Predicted effects of paired changes on a nanobody against UPF0122 protein SAMN02746064_00083

The target was UPF0122 protein SAMN02746064_00083, from Eubacteriaceae; it and the nanobody binder are numbered sequentially along the chains shown.

Target sequence: MDKFFEIPILYDYYGDFLTDKQKQAIYFYYNLNYSLAEIGEKMGITRQGVRDTLVRSEEALYNFEEKLKLVEKFNRINKVISDSITGLKKAQDHISDRIAVDEIKKVQAELEGLLEEN

Starting nanobody, the first reference: EVQLLESGGGLVQAGDSLRLSCAASGRTSIVKIYGWFRQAPGKEREFVAAIRWKGGNTYYADSVKGRFTISRDNAKNTVYLQMNSLKPEDTAIYYCAASVNYLGSGVPKPSAYDYWGQGTQVTVSS

Folding the sequences together gives this model.
């Protein structure tokens, strides 16, 4: 249940720390929605071998996040940036000074740039 | 700022198909996930489907699995909802939504989405 939503996100952050076979199994299962039997055919291993690979890969991804917390951190940062952009837009509605509005728009553009990077 | 515009709604018969479109404009590069929600009269807005922009992972409500397909056209910044085997129960206003965050278990929650379209009516008669 939670894995269905969570693993693709963890894979985006930590997938490069997995072996090529682990990356392939995760991608086939979570991105392409292949069955264990289908993945086994493509990888040349048994269904149980695929399941074992997925379990180990999932455990590694969760362990990386437990120790590094990059997903948690960037979600928190993005929420603050998003709320800040909303607040600046509301402030613009109450300001008639064109120089002040232009400065606010510059800050908004920088904050939006950070969202694009995360 | 992201703007979302839905289209493709209409009146159809049970068993028919419809394809909804959600055209995204503005600073769309900040969006991590797009979703479709629907609201029938007198009911709460409910999750239908979502697609992660990076990776293309898709998610579906149980009530539409196997009948509806969410997809995207990256070049057009457009998200689609192909609705097959429509039922009177699918009658609702369909809304496109977008979030700047990775949502995890929040994917089916309307409160997790930052931008919303105006909605398009889908009516399925028996």
């Amino acid at each position: 249940m939670d894995k269905f939503f969570e693993i693709p996100i963890l894979y985006d952050y930590y997938g490069d720390f997995l072996t090529d076979k682990q990356k392939q199994a995760i991608y086939f299962y979570y991105n392409l929605n292949y069955s264990l039997a289908e993945i086994g055919e493509k990888m040349g291993i048994t269904r149980q071998g695929v399941r074992d690979t997925l379990v180990r890969s999932e455990e590694a991804l969760y362990n990386f996040e437990e120790k590094l917390k990059l997903v948690e951190k960037f979600n928190r940062i993005n929420k603050v940036i998003s709320d800040s952009i909303t607040g600046l837009k509301k402030a613009q509605d109450h300001i008639s000074d064109r120089i002040a509005v232009d400065e606010i728009k510059k800050v908004q553009a920088e904050l939006e740039g950070l969202l694009e990077e995360n | 700022e992201v703007q979302l515009l839905e289209s493709g709604g209409g009146l159809v018969q049970a068993g028919d198909s419809l394809r909804l479109s959600c055209a995204a404009s503005g600073r769309t590069s900040i969006v991590k996930i797009y979703g479709w929600f629907r609201q029938a009269p007198g009911k709460e807005r409910e999750f239908v489907a979502a697609i992660r922009w990076k990776g293309g992972n898709t998610y579906y409500a149980d009530s539409v699995k196997g009948r509806f397909t969410i997809s995207r056209d990256n070049a057009k910044n457009t998200v689609y909802l192909q609705m097959n085997s429509l039922k009177p129960e699918d009658t609702a206003i369909y809304y496109c939504a977008a979030s700047v965050n990775y949502l995890g278990s929040g994917v089916p929650k309307p409160s997790a989405y930052d931008y919303w379209g105006q909605g398009t009516q889908v009516t399925v008669s028996s």

Every structure and every effect on binding reported below was computed, not measured by experiment.

1. Variant Ile30→Ser with Arg52→Gln was annotated, by prediction, as affinity-lowering, so the reference stood. In CDR1, Ile30 had packed against the target's Leu115 and Glu116, and Ser30 still did. In CDR2, Arg52 had packed on the target's Pro8 and formed a salt bridge with its Asp12; Gln52 made only slight contact with Pro8 and Ile9. Binder Lys54 took up a salt bridge with Asp12, which evidently did not compensate. The likeliest reason is that uncharged glutamine could not pair with the aspartate.

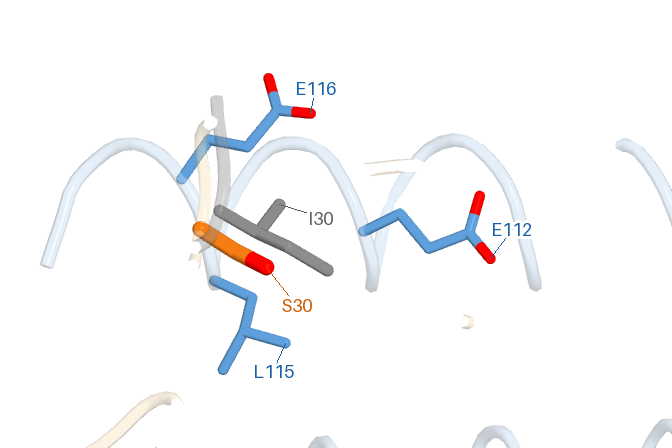
Close-up of Ile30→Ser, with the old side chain in gray, the new one in orange and target residues Glu112, Leu115 and Glu116 in blue. Dashes in these pictures mark polar contacts in a single prediction; the text goes by what most predictions agree on, which may be fewer bonds.

2. With Ser29→Asp and Ile30→Phe in place, the binder was predicted to underperform the reference, which was kept. Both residues lie in CDR1. Ser29 had hydrogen-bonded to the target's Glu116; Asp29 stayed beside it but lost that bond and brought a second negative charge close. Phe30 kept the packing of Ile30 on Leu115 and Glu116. Repulsion between Asp29 and Glu116 probably contributed, although the two changes were not separated.

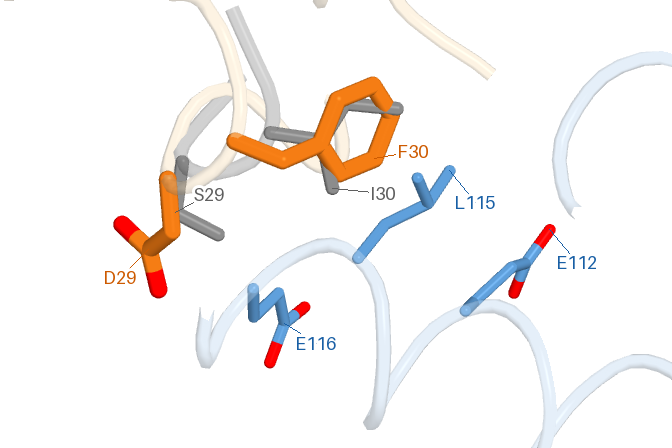
Close-up of Ile30→Phe and Ser29→Asp beside target residues Glu112, Leu115 and Glu116.

3. The computed annotation for Arg27→Asp with Tyr102→Phe was that the binder would bind the target worse, and the reference was unchanged. In CDR1, Arg27 had formed salt bridges with the target's Glu112 and Glu116 and a hydrogen bond to the backbone of Ala109. Asp27 lost all of these and sat near Glu112 with the same charge. In CDR3, Phe102 still packed on Ile9 and Tyr13, and its backbone kept the hydrogen bond to Asn75. The charge reversal at position 27 is therefore the more plausible cause.

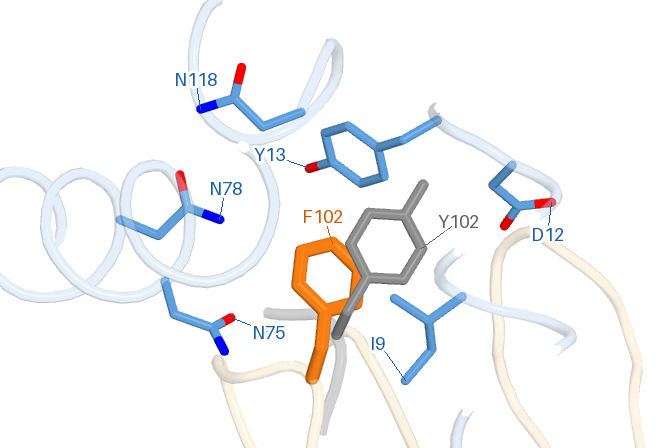
Close-up of Tyr102→Phe, with target residues Ile9, Asp12, Tyr13, Asn75, Asn78 and Asn118.

4. Variant Lys54→Ser with Asn101→Asp was annotated as strongly affinity-lowering in the prediction, and it was not carried forward. In CDR2, Lys54 had packed on the target's Asp12; in CDR3, Asn101 had lain lightly against Asn75, Asn78 and Lys79. The model gave no reliable placement for the variant, so its new contacts cannot be read. Serine lacks the positive charge that suits Asp12, which may have mattered, but the part played by Asp101 is unresolved.

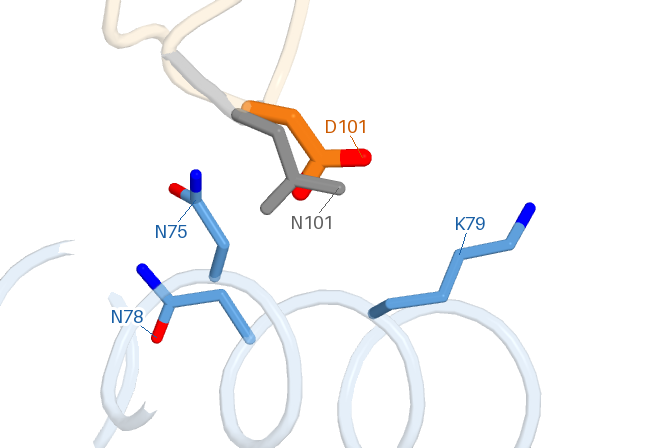
Close-up of Asn101→Asp, with target residues Asn75, Asn78 and Lys79.

5. With Thr58→Asp and Tyr102→Asn in place, the binder was expected to match the reference roughly, and the reference was retained. Thr58, in CDR2, had only slight contact with the target's Phe4 and Asn33, and Asp58 kept only the latter. In CDR3, Asn102 gave up the packing of Tyr102 on Tyr13 but still packed on Ile9, and its backbone still hydrogen-bonded to Asn75. These retained contacts may explain why losing the aromatic ring cost so little.

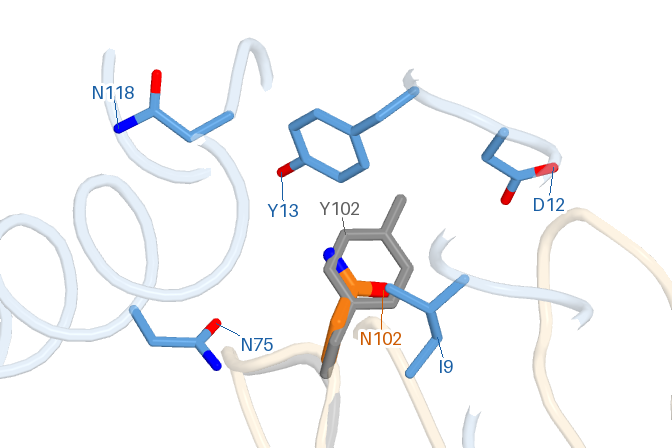
Close-up of Tyr102→Asn, with target residues Ile9, Asp12, Tyr13, Asn75 and Asn118.

6. The computed annotation for Ala112→Glu with Asp114→Asn was that the binder would bind the target about equally well; the reference stayed. Both positions are in CDR3. Residue 112 had no steady contact with the target before or after the change. Asp114 had lain lightly against Ser82, and Asn114 hydrogen-bonded to it. Elsewhere, Lys54 gained a salt bridge with Asp12, while Val107 lost its packing on Phe5. The contacts do not show why the gains brought no predicted benefit.

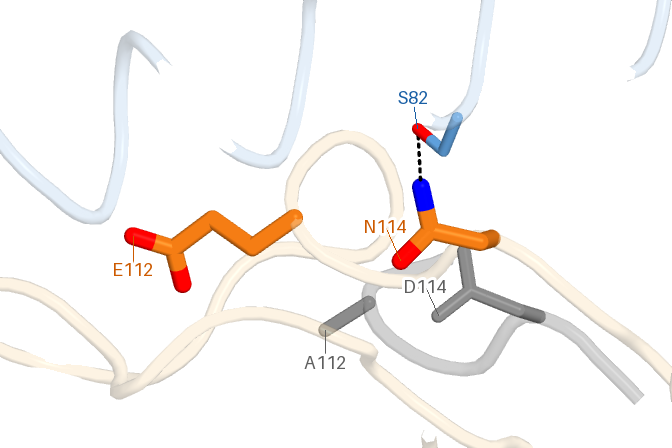
Close-up of Asp114→Asn and Ala112→Glu, with target residue Ser82.

7. Variant Ile30→Tyr with Tyr102→Asp was annotated, by prediction, as affinity-enhancing, and it became the new reference. Tyr30 kept the packing of Ile30 on Leu115 and Glu116, and added packing and a hydrogen bond to Glu112. Asp102 lost the contact with Tyr13 and lay near the like-charged Asp12, but it still packed on Ile9 and kept its backbone hydrogen bond to Asn75. Neighbouring Asn101 now hydrogen-bonded to the backbone of Asn75. The added polar contacts probably helped, though neither change can be credited alone.

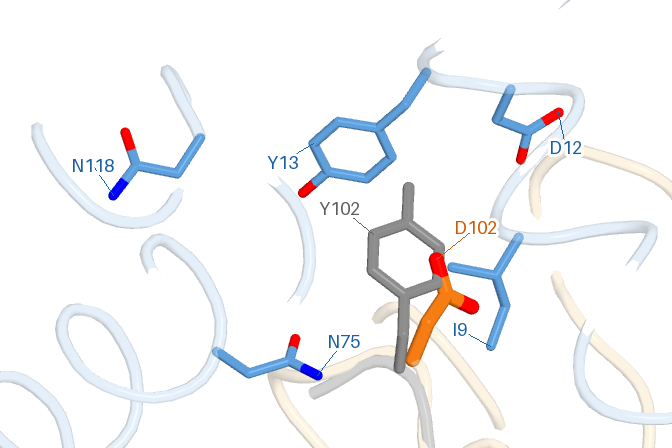
Close-up of Tyr102→Asp, with target residues Ile9, Asp12, Tyr13, Asn75 and Asn118.

8. With Tyr30→Ser and Asp102→Tyr in place, the binder was predicted to underperform the new reference, which was kept. Ser30 packed only on Leu115, losing the contacts of Tyr30 with Glu112 and Glu116. Tyr102 regained packing on Tyr13 and removed the like charge near Asp12, yet Asn101 lost its hydrogen bond to the backbone of Asn75. The smaller side chain at position 30 may have left too little contact there.

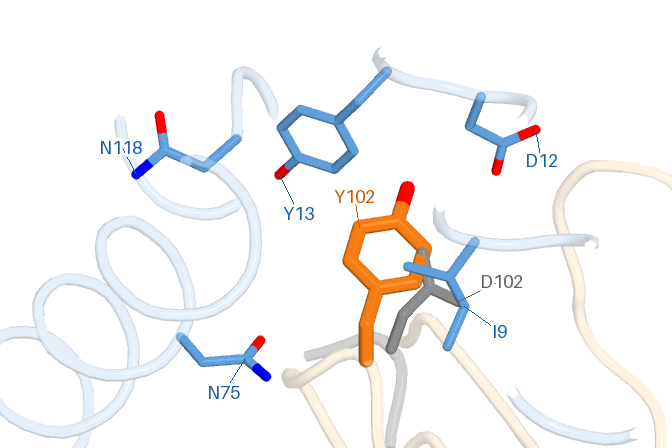
Close-up of Asp102→Tyr, with target residues Ile9, Asp12, Tyr13, Asn75 and Asn118.

9. The computed annotation for Ser29→Thr with Ser105→Tyr was that the binder would bind the target worse, so the reference stood. In CDR1, Thr29 kept both the hydrogen bond and the packing of Ser29 on Glu116. In CDR3, Ser105 had lain lightly against Asp2 and Phe5, whereas Tyr105 packed on Glu6. Val100 also gained packing on Asn78. These contacts do not explain the loss.

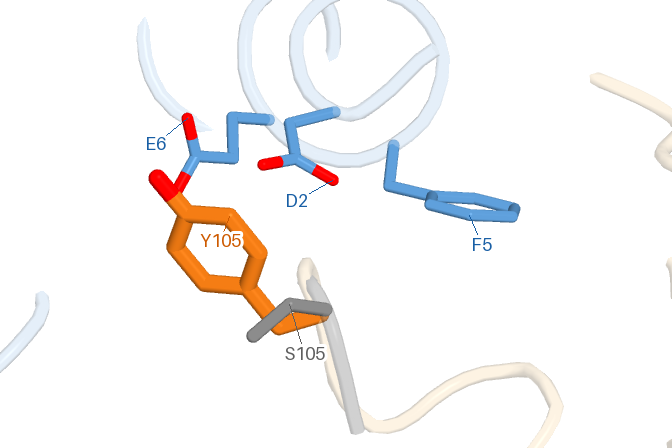
Close-up of Ser105→Tyr, with target residues Asp2, Phe5 and Glu6.

10. Variant Tyr30→Glu with Asn101→Glu was annotated as strongly affinity-lowering in the prediction, and the reference was unchanged. Tyr30 had met Glu112, Leu115 and Glu116; Asn101 had packed on Asn75 and Asn78 and hydrogen-bonded to Asn78 and to the backbone of Asn75. No trustworthy placement was modelled for the variant, so no new contacts can be assigned. A negative charge at position 30 would probably be repelled by Glu112 and Glu116.

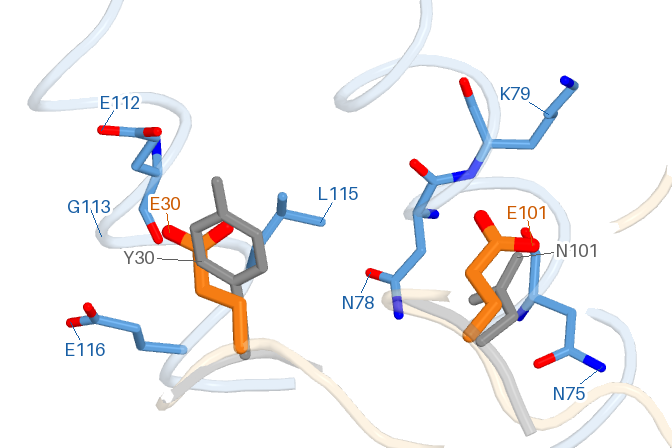
Close-up of Tyr30→Glu and Asn101→Glu, the variant laid onto the earlier design's pose, with target residues Asn75, Asn78, Lys79, Glu112, Gly113, Leu115 and Glu116.

11. With Arg52→Gln and Gly55→Thr in place, both in CDR2, the binder was expected to underperform the reference, which was retained. Arg52 had packed on Pro8 and Ile9 and paired with Asp12. Gln52 instead packed on Phe5 and hydrogen-bonded to its backbone, while Thr55 gained packing on Pro8. Lys54 formed a salt bridge with Asp12, but Tyr59 lost its packing on Phe4. Loss of the charge at position 52 is a plausible cause, with the effect of Thr55 left open.

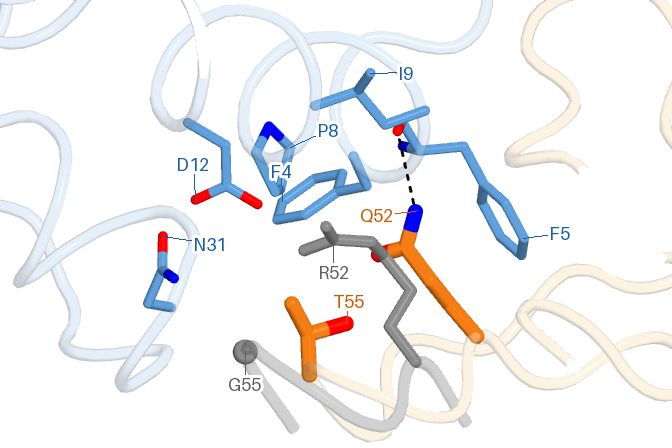
Close-up of Arg52→Gln and Gly55→Thr, with target residues Phe4, Phe5, Pro8, Ile9, Asp12 and Asn31.

12. The computed annotation for Asp102→Lys with Ser105→Thr was that the binder would bind the target worse, and neither change was kept. Lys102 packed on Ile9 and Tyr13, formed a salt bridge with Asp12 and hydrogen-bonded to the backbone of Asn118. However, the backbone hydrogen bond from position 102 to Asn75 disappeared, as did Asn101's contacts with Asn75. Thr105 touched Phe5 only lightly. The new charge pair probably did not make up for the contacts lost around Asn75.

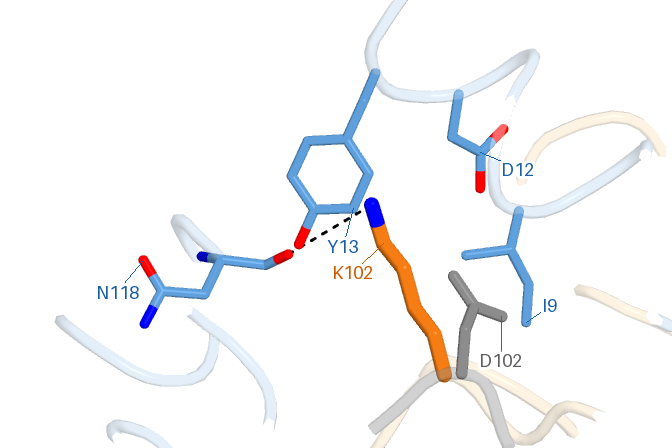
Close-up of Asp102→Lys, with target residues Ile9, Asp12, Tyr13 and Asn118.

13. Variant Tyr30→Ser with Val100→His was annotated, by prediction, as affinity-lowering, and the reference remained. Ser30 kept packing on Glu116 but lost the contacts with Glu112 and Leu115. In CDR3, His100 packed on Leu115 just as Val100 had. Asn101 also lost its packing on Asn75 and the hydrogen bond to that residue's backbone. Reduced contact at positions 30 and 101 may account for the result.

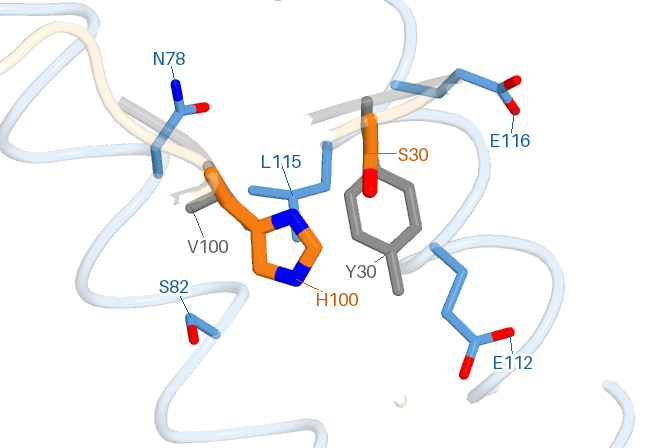
Close-up of Tyr30→Ser and Val100→His, with target residues Asn78, Ser82, Glu112, Leu115 and Glu116.

14. With Ser105→His and Asp114→Leu in place, both in CDR3, the binder was predicted to match the reference roughly, so the reference was kept. His105 gained packing on Asp2. Leu114 could not keep the hydrogen bond of Asp114 to Ser82 and lay only lightly against Ser82, Thr86 and Lys89. Asn101 lost its contacts with Asn75. The contacts do not settle why these losses carried so little predicted cost.

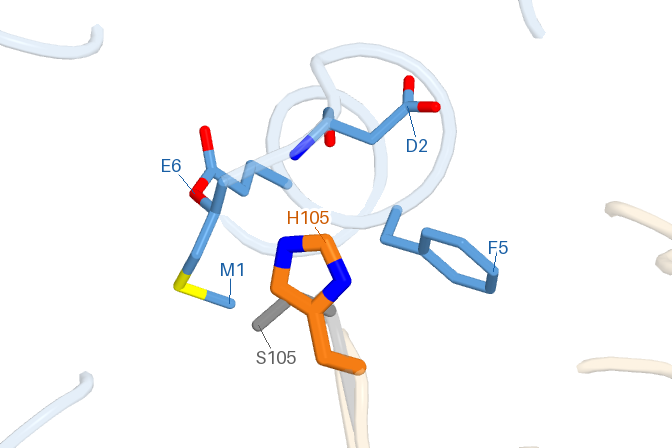
Close-up of Ser105→His, with target residues Met1, Asp2, Phe5 and Glu6.

15. The computed annotation for Tyr30→Leu with Asn57→Phe was that the binder would bind the target worse, and the reference stood. Leu30 packed on Leu115 and Glu116 but lost the hydrogen bond to Glu112. In CDR2, Asn57 had packed on Pro8 and hydrogen-bonded to the backbone of the target's Tyr30; Phe57 packed on Pro8, Tyr11, Ile26, Tyr30 and Asn31. The broader packing evidently did not offset the lost polar contacts, among them Arg27's bond to the backbone of Ala109.

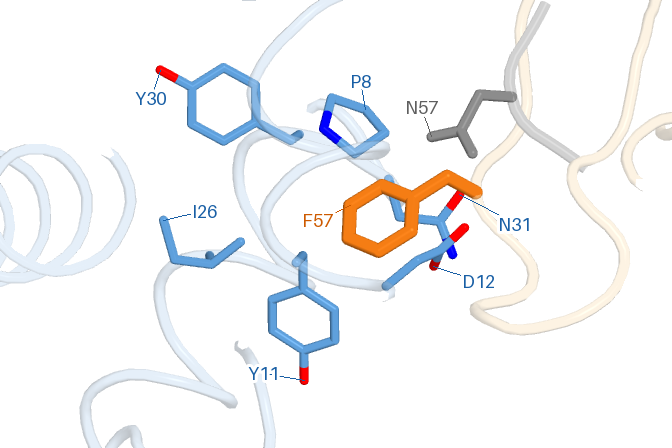
Close-up of Asn57→Phe, with target residues Pro8, Tyr11, Asp12, Ile26, Tyr30 and Asn31.

16. Variant Asn101→Ser with Asp102→Leu was annotated as affinity-lowering in the prediction, and it was not carried forward. Ser101 touched Asn75, Asn78 and Lys79 only lightly and lost both hydrogen bonds of Asn101. Leu102 packed on Ile9 and Tyr13, and its backbone still hydrogen-bonded to Asn75. The shorter side chain at position 101 is a likely contributor.

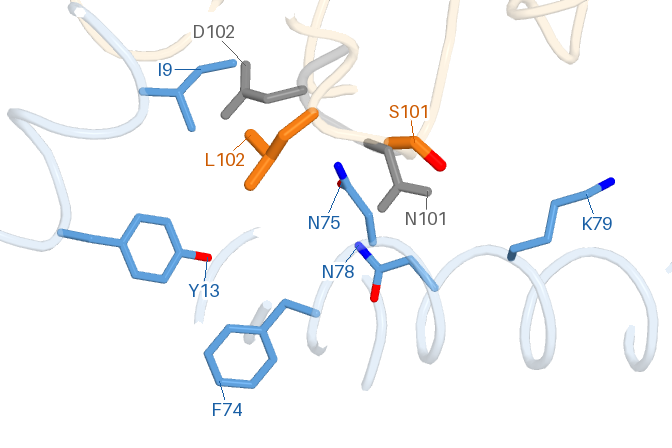
Close-up of Asp102→Leu and Asn101→Ser, with target residues Ile9, Tyr13, Phe74, Asn75, Asn78 and Lys79.

17. With Tyr30→Ser and Gly104→Leu in place, the binder was predicted to outbind the reference by a large margin, and it became the new reference. Ser30 packed on Leu115 and Glu116 but lost the contacts with Glu112. In CDR3, Gly104 had barely reached Phe5 and Ile9, whereas Leu104 packed on Glu6, Ile9, Leu10 and Val71. A nonpolar side chain suits the largely nonpolar surface there, which probably explains much of the gain, although Gly104→Leu was never tested alone.

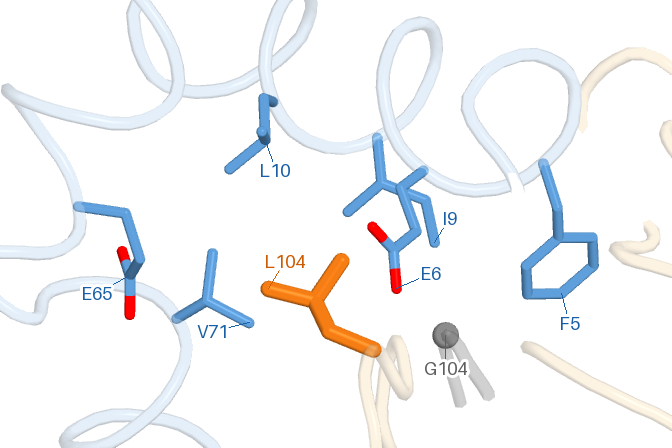
Close-up of Gly104→Leu, with target residues Phe5, Glu6, Ile9, Leu10, Glu65 and Val71.

The last variant was the best design overall, predicted to bind far better than the starting nanobody, from which it differed by Ile30→Ser, Tyr102→Asp and Gly104→Leu.

Final nanobody: EVQLLESGGGLVQAGDSLRLSCAASGRTSSVKIYGWFRQAPGKEREFVAAIRWKGGNTYYADSVKGRFTISRDNAKNTVYLQMNSLKPEDTAIYYCAASVNDLLSGVPKPSAYDYWGQGTQVTVSS

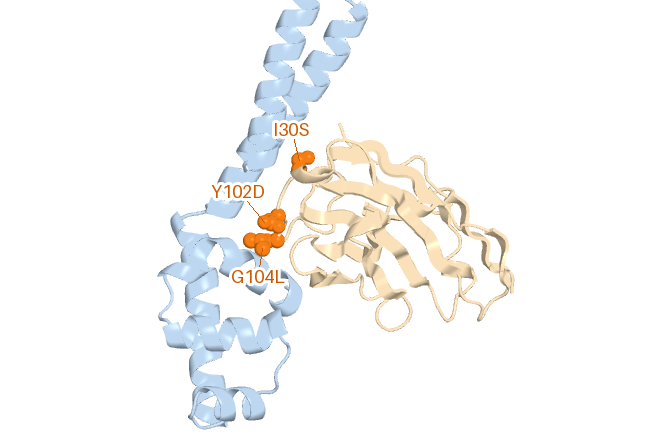
The whole final complex, with the target in pale blue, the binder in pale orange and the side chains that differ from the start as orange spheres.

What this target wants from a binder, as far as the predictions favor anything, is a nonpolar CDR3 side chain against Ile9, Leu10 and Val71, flanked by well-placed charged and polar groups. Leucine at binder position 104 filled the first role, in the variant with the largest predicted gain.

The target's acidic residues favor positive partners: Arg27 for Glu112 and Glu116, and Arg52 and Lys54 for Asp12. Every variant that removed one of these charges was predicted to be worse, though always alongside a second change. At position 29, serine is the safer choice, and aspartate beside Glu116 is best avoided.

Position 101 favors asparagine, which can hydrogen-bond to Asn78 and the backbone of Asn75; the variants with aspartate, glutamate or serine all fared worse. Position 102 is less clear. Aspartate is in the best design, asparagine cost little in the starting design, and lysine fared worse despite pairing with Asp12, so charge alone is a poor guide there. Position 30 depends on its surroundings: tyrosine accompanied one gain, and serine appeared in both losing variants and the best design. Glutamate is a poor prospect there. Positions 58, 112 and 114 tolerated the changes tried, and offer little predicted leverage.